The binder covered a surface of UPF0179 protein AMQ22_01036, from Euryarchaeota, made of strands, short helical segments and the loops between them. Much of this surface was hydrophobic, with acidic side chains along its edges. The binder was a nanobody that reached it mainly through CDR1 and CDR3. All structures and effects on binding were computed, and none was measured.

Target sequence (possibly one domain of the protein): MILTLLPKNLAKPGFSFVAGEGDKECKECRFYKTCVENLKPGRIYTVSSVRNIEHPCKIHDSGVKIVEVNESKIEAAIPKKYAIEGATSIFSFSCNERCQYHDLCVPDGIKIGDKFHIIAINEKLECPLGNNILRITLKRKD

Starting nanobody: QVQLVESGGGLVQVGGSLRLSCVVSGSIFRYSNVGWYRQAPGKRREMVADISTDGSTNYAGSVKGRFTISRDNAKKTSYLQMNNVKPEDTGVYYCRLYNMFRYWGQGTQVTVSS

Predicted complex (target, then binder):
């Protein structure tokens, strides 16, 4: 369970967001540690529950709420030869082609060198370059 | 670092059309509502249009029916189509991502001439 703060209008169960480093004003905020430092910049988090605790915020006029978040599952494409369930793998696939699958091959929330495990192996993708790639659902690991 | 780069600004005649683009680096785009704002000299920055992650749109009354906001998550780009422009549309146009934090571009100048 990880705590952070989100603008009231975004603080809903199931809302996903990318963690950032905060604005200049946030570094002087008494909630900086809980709001910003609890999260790793560039990773994707999903709200699991919303607490009924509100605070004013210098950058969000309507204020913020405390939320519980988890790191989100990621949809990606990887070569079939790397699609091994039951083991921790290192994300190593990349592609420069701007095709319909680009965002799966260069997914948000995980980068080359990160550890992950496969939650689900899904359909084969028709790669324009002829690569033998599969759509997967993964979870990044520390 | 997240970068927002606006383009497509310039000189346009009254009644003309112009399309602005905002290209965003990184994954934050698909998880963010996108807004377009404008600021004329000596005035406060004002909202022009925004588009949510689910595609829902809102427009300032002064631009309804003339401007259209859109987004392309694959290209990490938001567009502002400006039709039937008026002199009061002159200003610097900024894109913004609204997420856990607010992220702003540097802006692109739009000048409407008669």

Residues are numbered sequentially along each chain, without an antibody numbering scheme. The starting nanobody was the first working design, and each trial was compared with the working design of the time.

## Trial 1: Y31->N

The CDR1 replacement Y31->N was predicted to weaken binding. The tyrosine had lain against target S16, F17, V18 and I44, and the asparagine variant could not be placed with confidence. A small polar amide probably could not cover this largely hydrophobic patch.

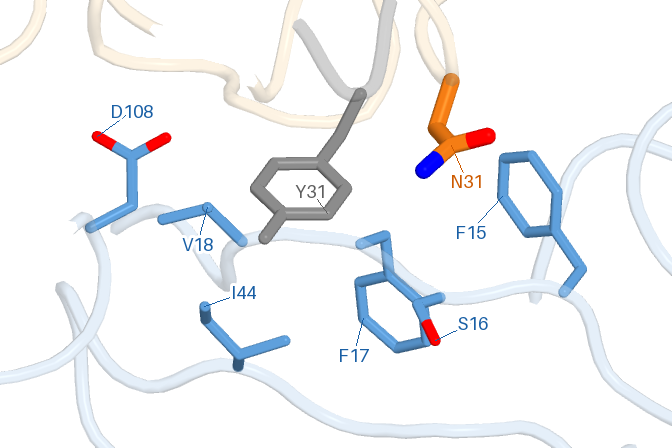
Y31->N beside target S16, F17, V18 and I44, with the old side chain in gray, the new one in orange and target residues in blue. Dashes in these pictures mark polar contacts in a single prediction; some don't hold up in repeat predictions, and the text doesn't count them.

## Trial 2: N99->M

In CDR3, N99->M was expected to hurt. The asparagine had only grazed target P7, L10, F17, V18 and H60. Methionine might suit such greasy neighbors, but no reliable binding mode emerged, perhaps because the longer side chain lacked room.

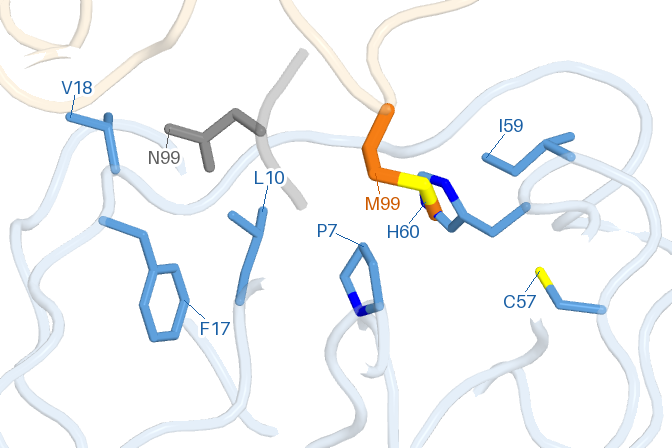
N99->M laid onto the earlier design's pose, near target P7, L10, F17, V18 and H60.

## Trial 3: Y98->G

Replacing a CDR3 tyrosine, Y98->G, was predicted to diminish binding. The ring had rested on target L10, and without it the nanobody's position was uncertain. Glycine offered no side chain to cover the leucine and may also have loosened the loop.

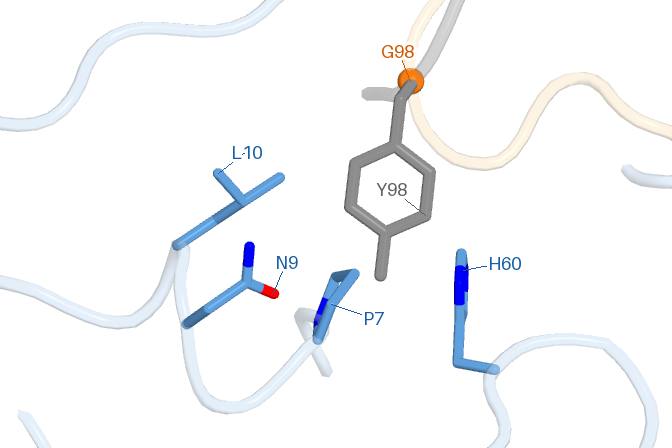
Y98->G laid onto the earlier design's pose, near target P7, N9, L10 and H60.

## Trial 4: Y31->I

Y31->I was predicted to be deleterious. Tyrosine had spanned target S16, F17, V18 and I44, whereas the isoleucine variant had no dependable placement. Hydrophobicity alone thus seemed insufficient, and the patch probably needed the reach and flat face of the ring.

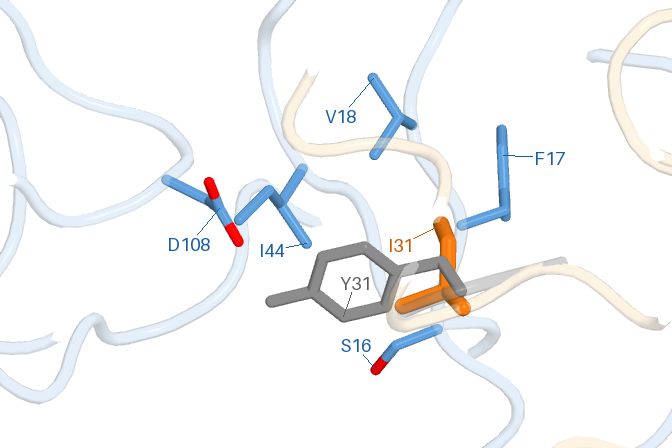
Y31->I laid onto the earlier design's pose, near target S16, F17, V18 and I44.

## Trial 5: F101->L

The CDR3 replacement F101->L was expected to hurt. Phenylalanine had contacted target G20, G22, C26, V36 and I59, and with leucine the complex could not be modelled confidently. Glycines leave their backbone exposed, which probably suited a flat ring better than a branched side chain.

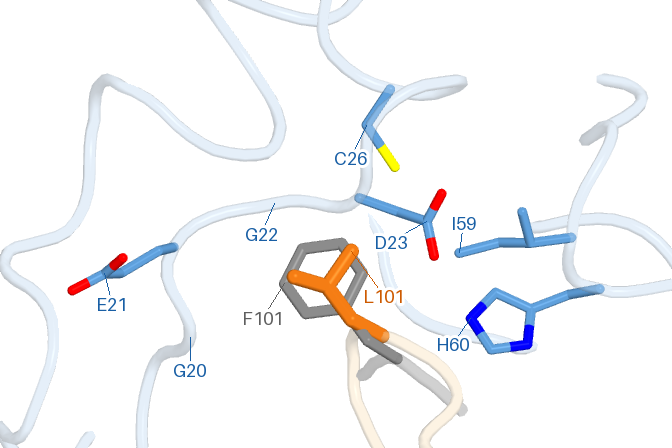
F101->L near target G20, G22, C26 and I59.

## Trial 6: I28->G

In CDR1, I28->G was predicted to strengthen binding. Isoleucine had leaned on target V18, while glycine made a backbone hydrogen bond to target D108 instead. Elsewhere, binder framework residue A74 met target Q100, and binder F101 lost contact with target I59. Removing the side chain may have let the backbone approach the aspartate. This variant became the working design.

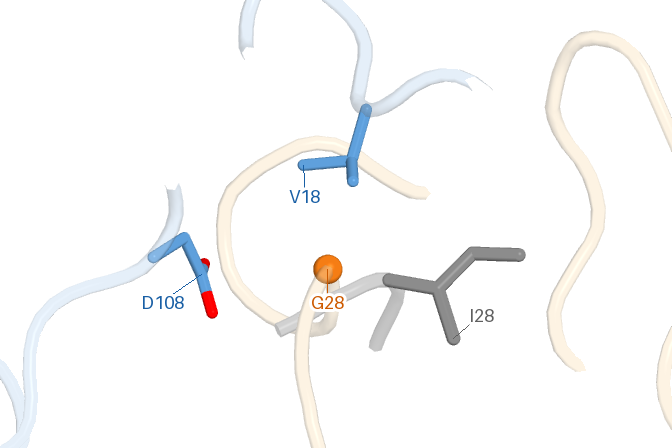
I28->G near target V18 and D108.

## Trial 7: R102->I

R102->I, in CDR3, was predicted to boost binding greatly. In the working design the arginine touched only target I59, whereas isoleucine lay against both I59 and H60. Binder Y98 also gained contact with target N9, and binder F101 with target E21. A compact hydrophobic side chain probably fitted here better than a long, charged one. The replacement was carried forward alongside G28.

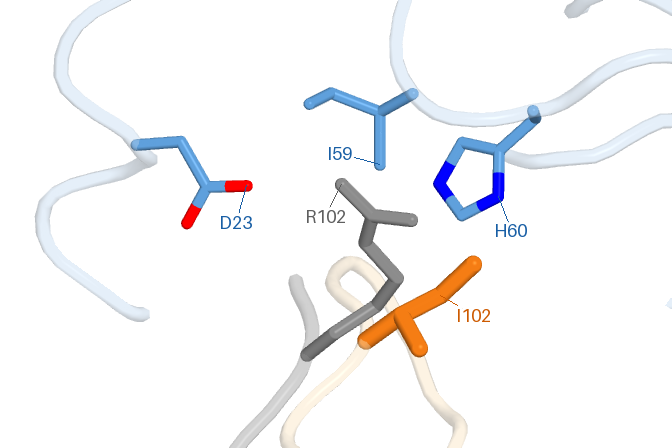
R102->I near target D23, I59 and H60.

## Trial 8: N99->G

N99->G was predicted to be beneficial. Both residues only brushed target P7, L10 and H60, and binder F101 lost its contact with target E21, so the contacts did not explain the gain. Glycine may have relieved crowding or allowed a more favorable CDR3 backbone shape. It joined G28 and I102 in the working design.

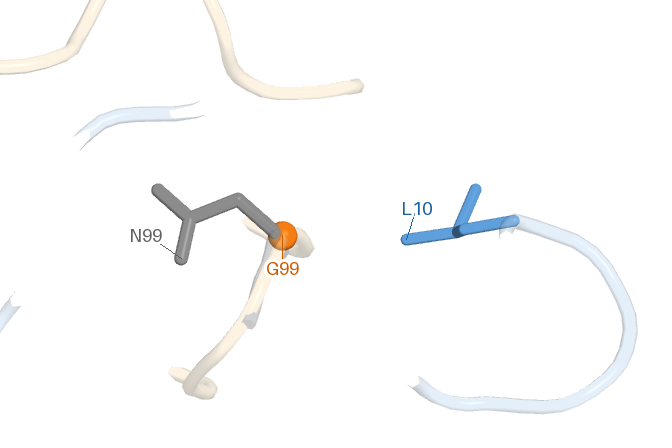
N99->G beside target L10.

## Trial 9: G28->N

G28->N was predicted to weaken binding. The backbone hydrogen bond to target D108 disappeared, and the asparagine made only glancing contact with target V18. This supported the idea that a side chain here kept the backbone from the aspartate.

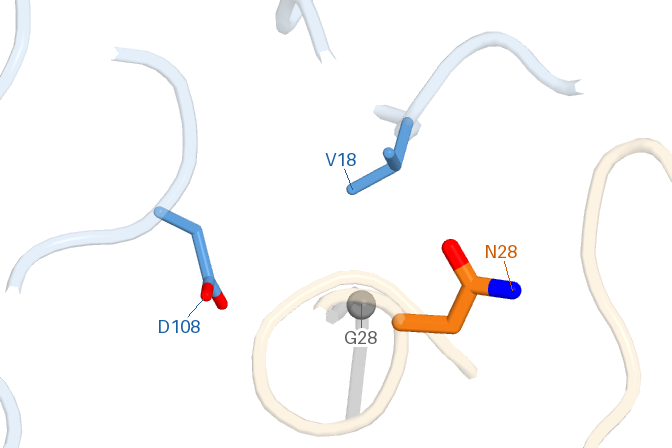
G28->N near target V18 and D108.

## Trial 10: F101->V

F101->V was expected to hurt considerably. The ring had covered target G20 and G22, but valine reached only G20. A new backbone hydrogen bond from binder K75 to target R98 did not make up for the change. Like leucine, valine probably lacked the broad face that this loop favored.

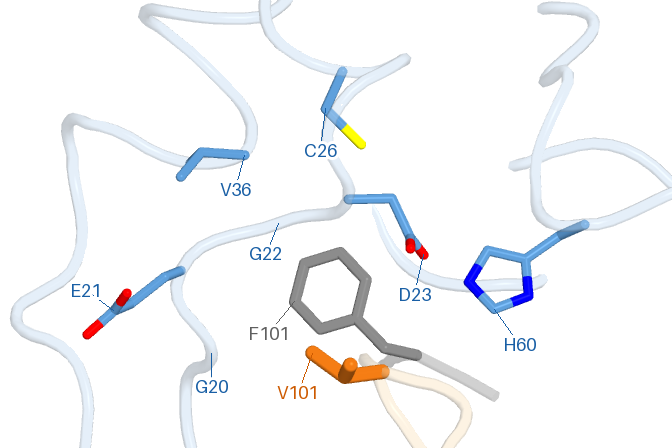
F101->V near target G20, E21, G22 and D23.

## Trial 11: Y31->S

Y31->S was predicted to diminish binding sharply. By then the tyrosine touched target D108 as well as S16, F17, V18 and I44, and the serine variant gave no trustworthy arrangement of the complex. Serine kept a hydroxyl, but the results at this position pointed to the ring as the important feature.

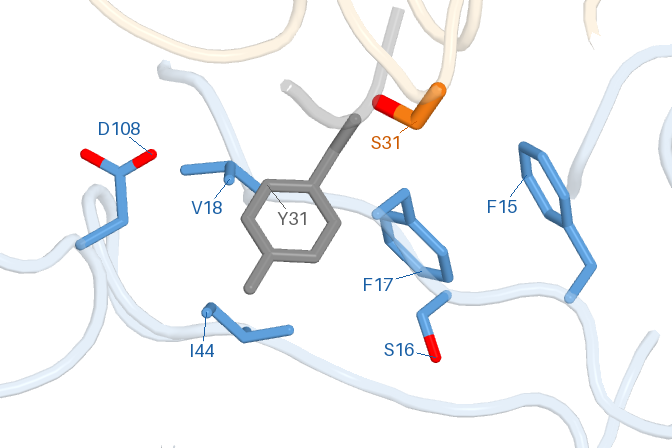
Y31->S near target S16, F17, V18, I44 and D108.

## Trial 12: G99->L

The replacement G99->L was predicted to be strongly deleterious. Where glycine had skimmed target P7, L10 and H60, leucine pressed on L10, and binder Y98 lost its contact with target N9. The added bulk may have disturbed the neighboring residues enough to outweigh the new hydrophobic contact.

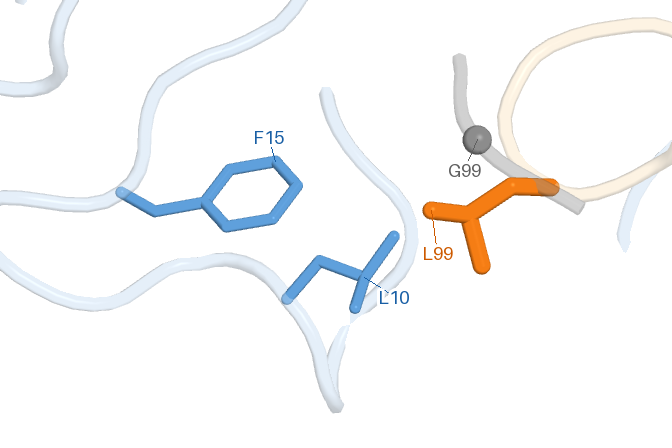
G99->L near target L10 and F15.

## Trial 13: G99->Y

G99->Y was predicted to weaken binding greatly. Glycine's light contacts with target P7, L10 and H60 gave way to a ring resting on target V18, while binder I102 came away from target I59. Again, a contact gained at position 99 came with one lost nearby, suggesting that CDR3 shifted to make room.

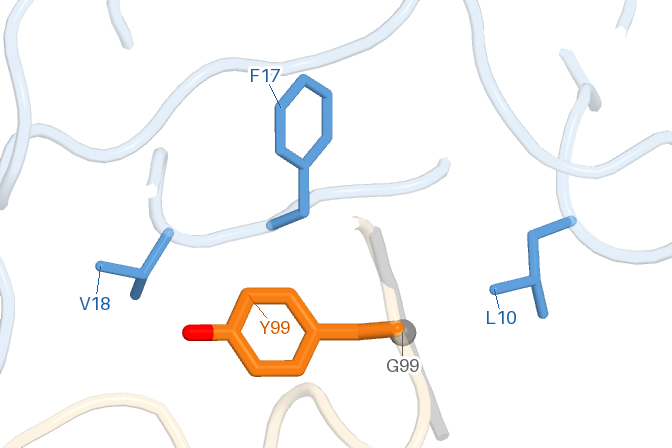
G99->Y near target L10, F17 and V18.

## Trial 14: G28->Q

G28->Q was expected to hurt. Glutamine lay on target V18, as the original isoleucine had, and the backbone hydrogen bond to target D108 was gone. Binder S27 and R30 gained packing against target D108 and D103, respectively, while binder A74 left target Q100. Those gains were apparently worth less than the arrangement that glycine allowed.

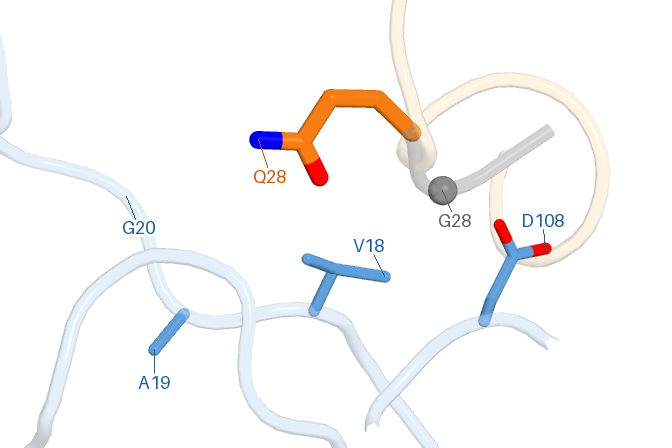
G28->Q near target V18, A19, G20 and D108.

## Trial 15: R30->N

In CDR1, R30->N was predicted to be roughly neutral. Arginine had formed a salt bridge with target D103 but also sat near the positive target R135. Asparagine made a hydrogen bond to D103, and binder K75 gained a backbone hydrogen bond to target R98. Losing the attraction and the repulsion together may have evened out. The working design kept R30.

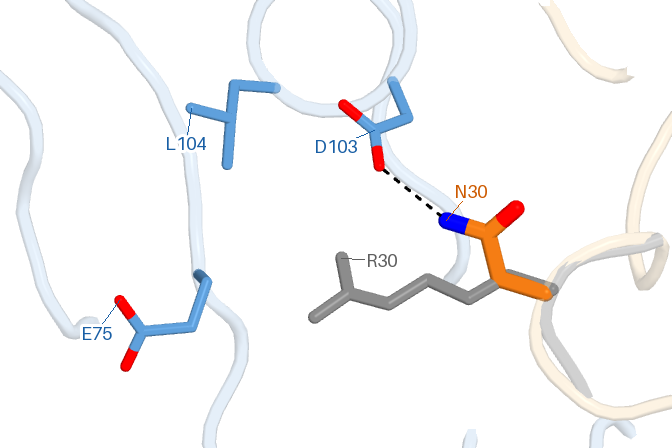
R30->N near target E75, D103 and L104.

## Trial 16: G99->P

G99->P was expected to hurt badly. Glycine had sat lightly against target P7, L10 and H60, while the proline variant could not be reliably positioned. Proline both adds bulk and restricts the backbone, and either could have upset a loop that seemed to favor space and flexibility here.

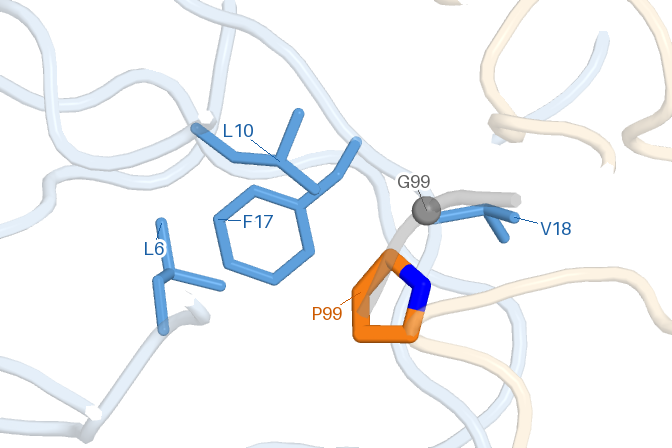
G99->P near target L6, L10, F17 and V18.

## Trial 17: S27->D

The CDR1 replacement S27->D was predicted to diminish binding. Serine had made only faint contact with target V18 and D108. Aspartate formed a salt bridge with target K111, but it also brought a negative charge close to D108. That repulsion, next to the hydrogen bond made by binder G28, probably outweighed the new charge pair.

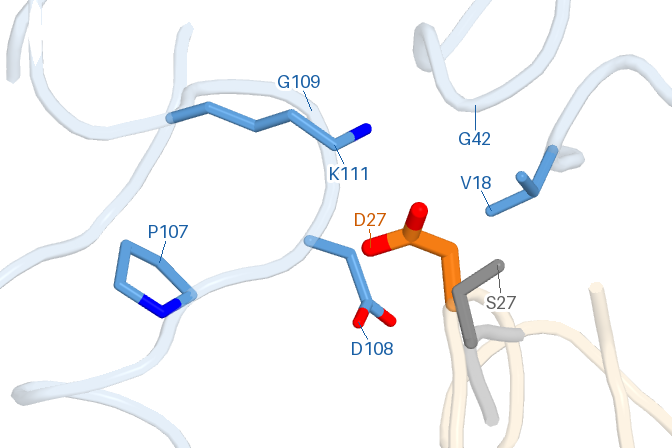
S27->D near target V18, D108 and K111.

## The final design

The best design carried I28->G, R102->I and N99->G. It was predicted to bind far more strongly than the starting nanobody, although its modelled interface was only moderately confident.

Final nanobody: QVQLVESGGGLVQVGGSLRLSCVVSGSGFRYSNVGWYRQAPGKRREMVADISTDGSTNYAGSVKGRFTISRDNAKKTSYLQMNNVKPEDTGVYYCRLYGMFIYWGQGTQVTVSS

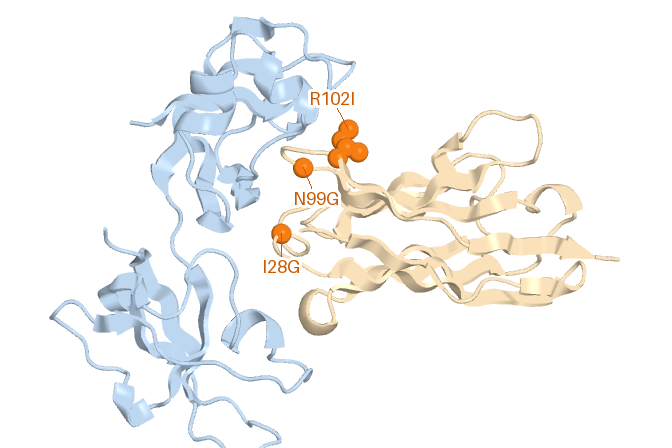
The whole final complex, with the target in pale blue, the binder in pale orange and the side chains that differ from the start as orange spheres.

The predictions favored aromatic side chains at three binder positions: Y31 over target S16, F17, V18 and I44, Y98 against target P7, N9, L10 and H60, and F101 on target G20 and G22. Every smaller residue tried at these positions was expected to hurt. Position 102 favored a compact hydrophobic residue over arginine for covering target I59 and H60. Binder M100 lay against target L6, F17, C35 and L39 and made a backbone hydrogen bond to H60, so it appeared central, though it was never replaced.

Glycine was favored at binder position 28, where the backbone bonded to target D108, and at position 99, where bulky residues and proline were best avoided. At position 30, arginine and asparagine were about equally acceptable partners for target D103. A negative charge at position 27, close to target D108, was disfavored even with a salt bridge on offer.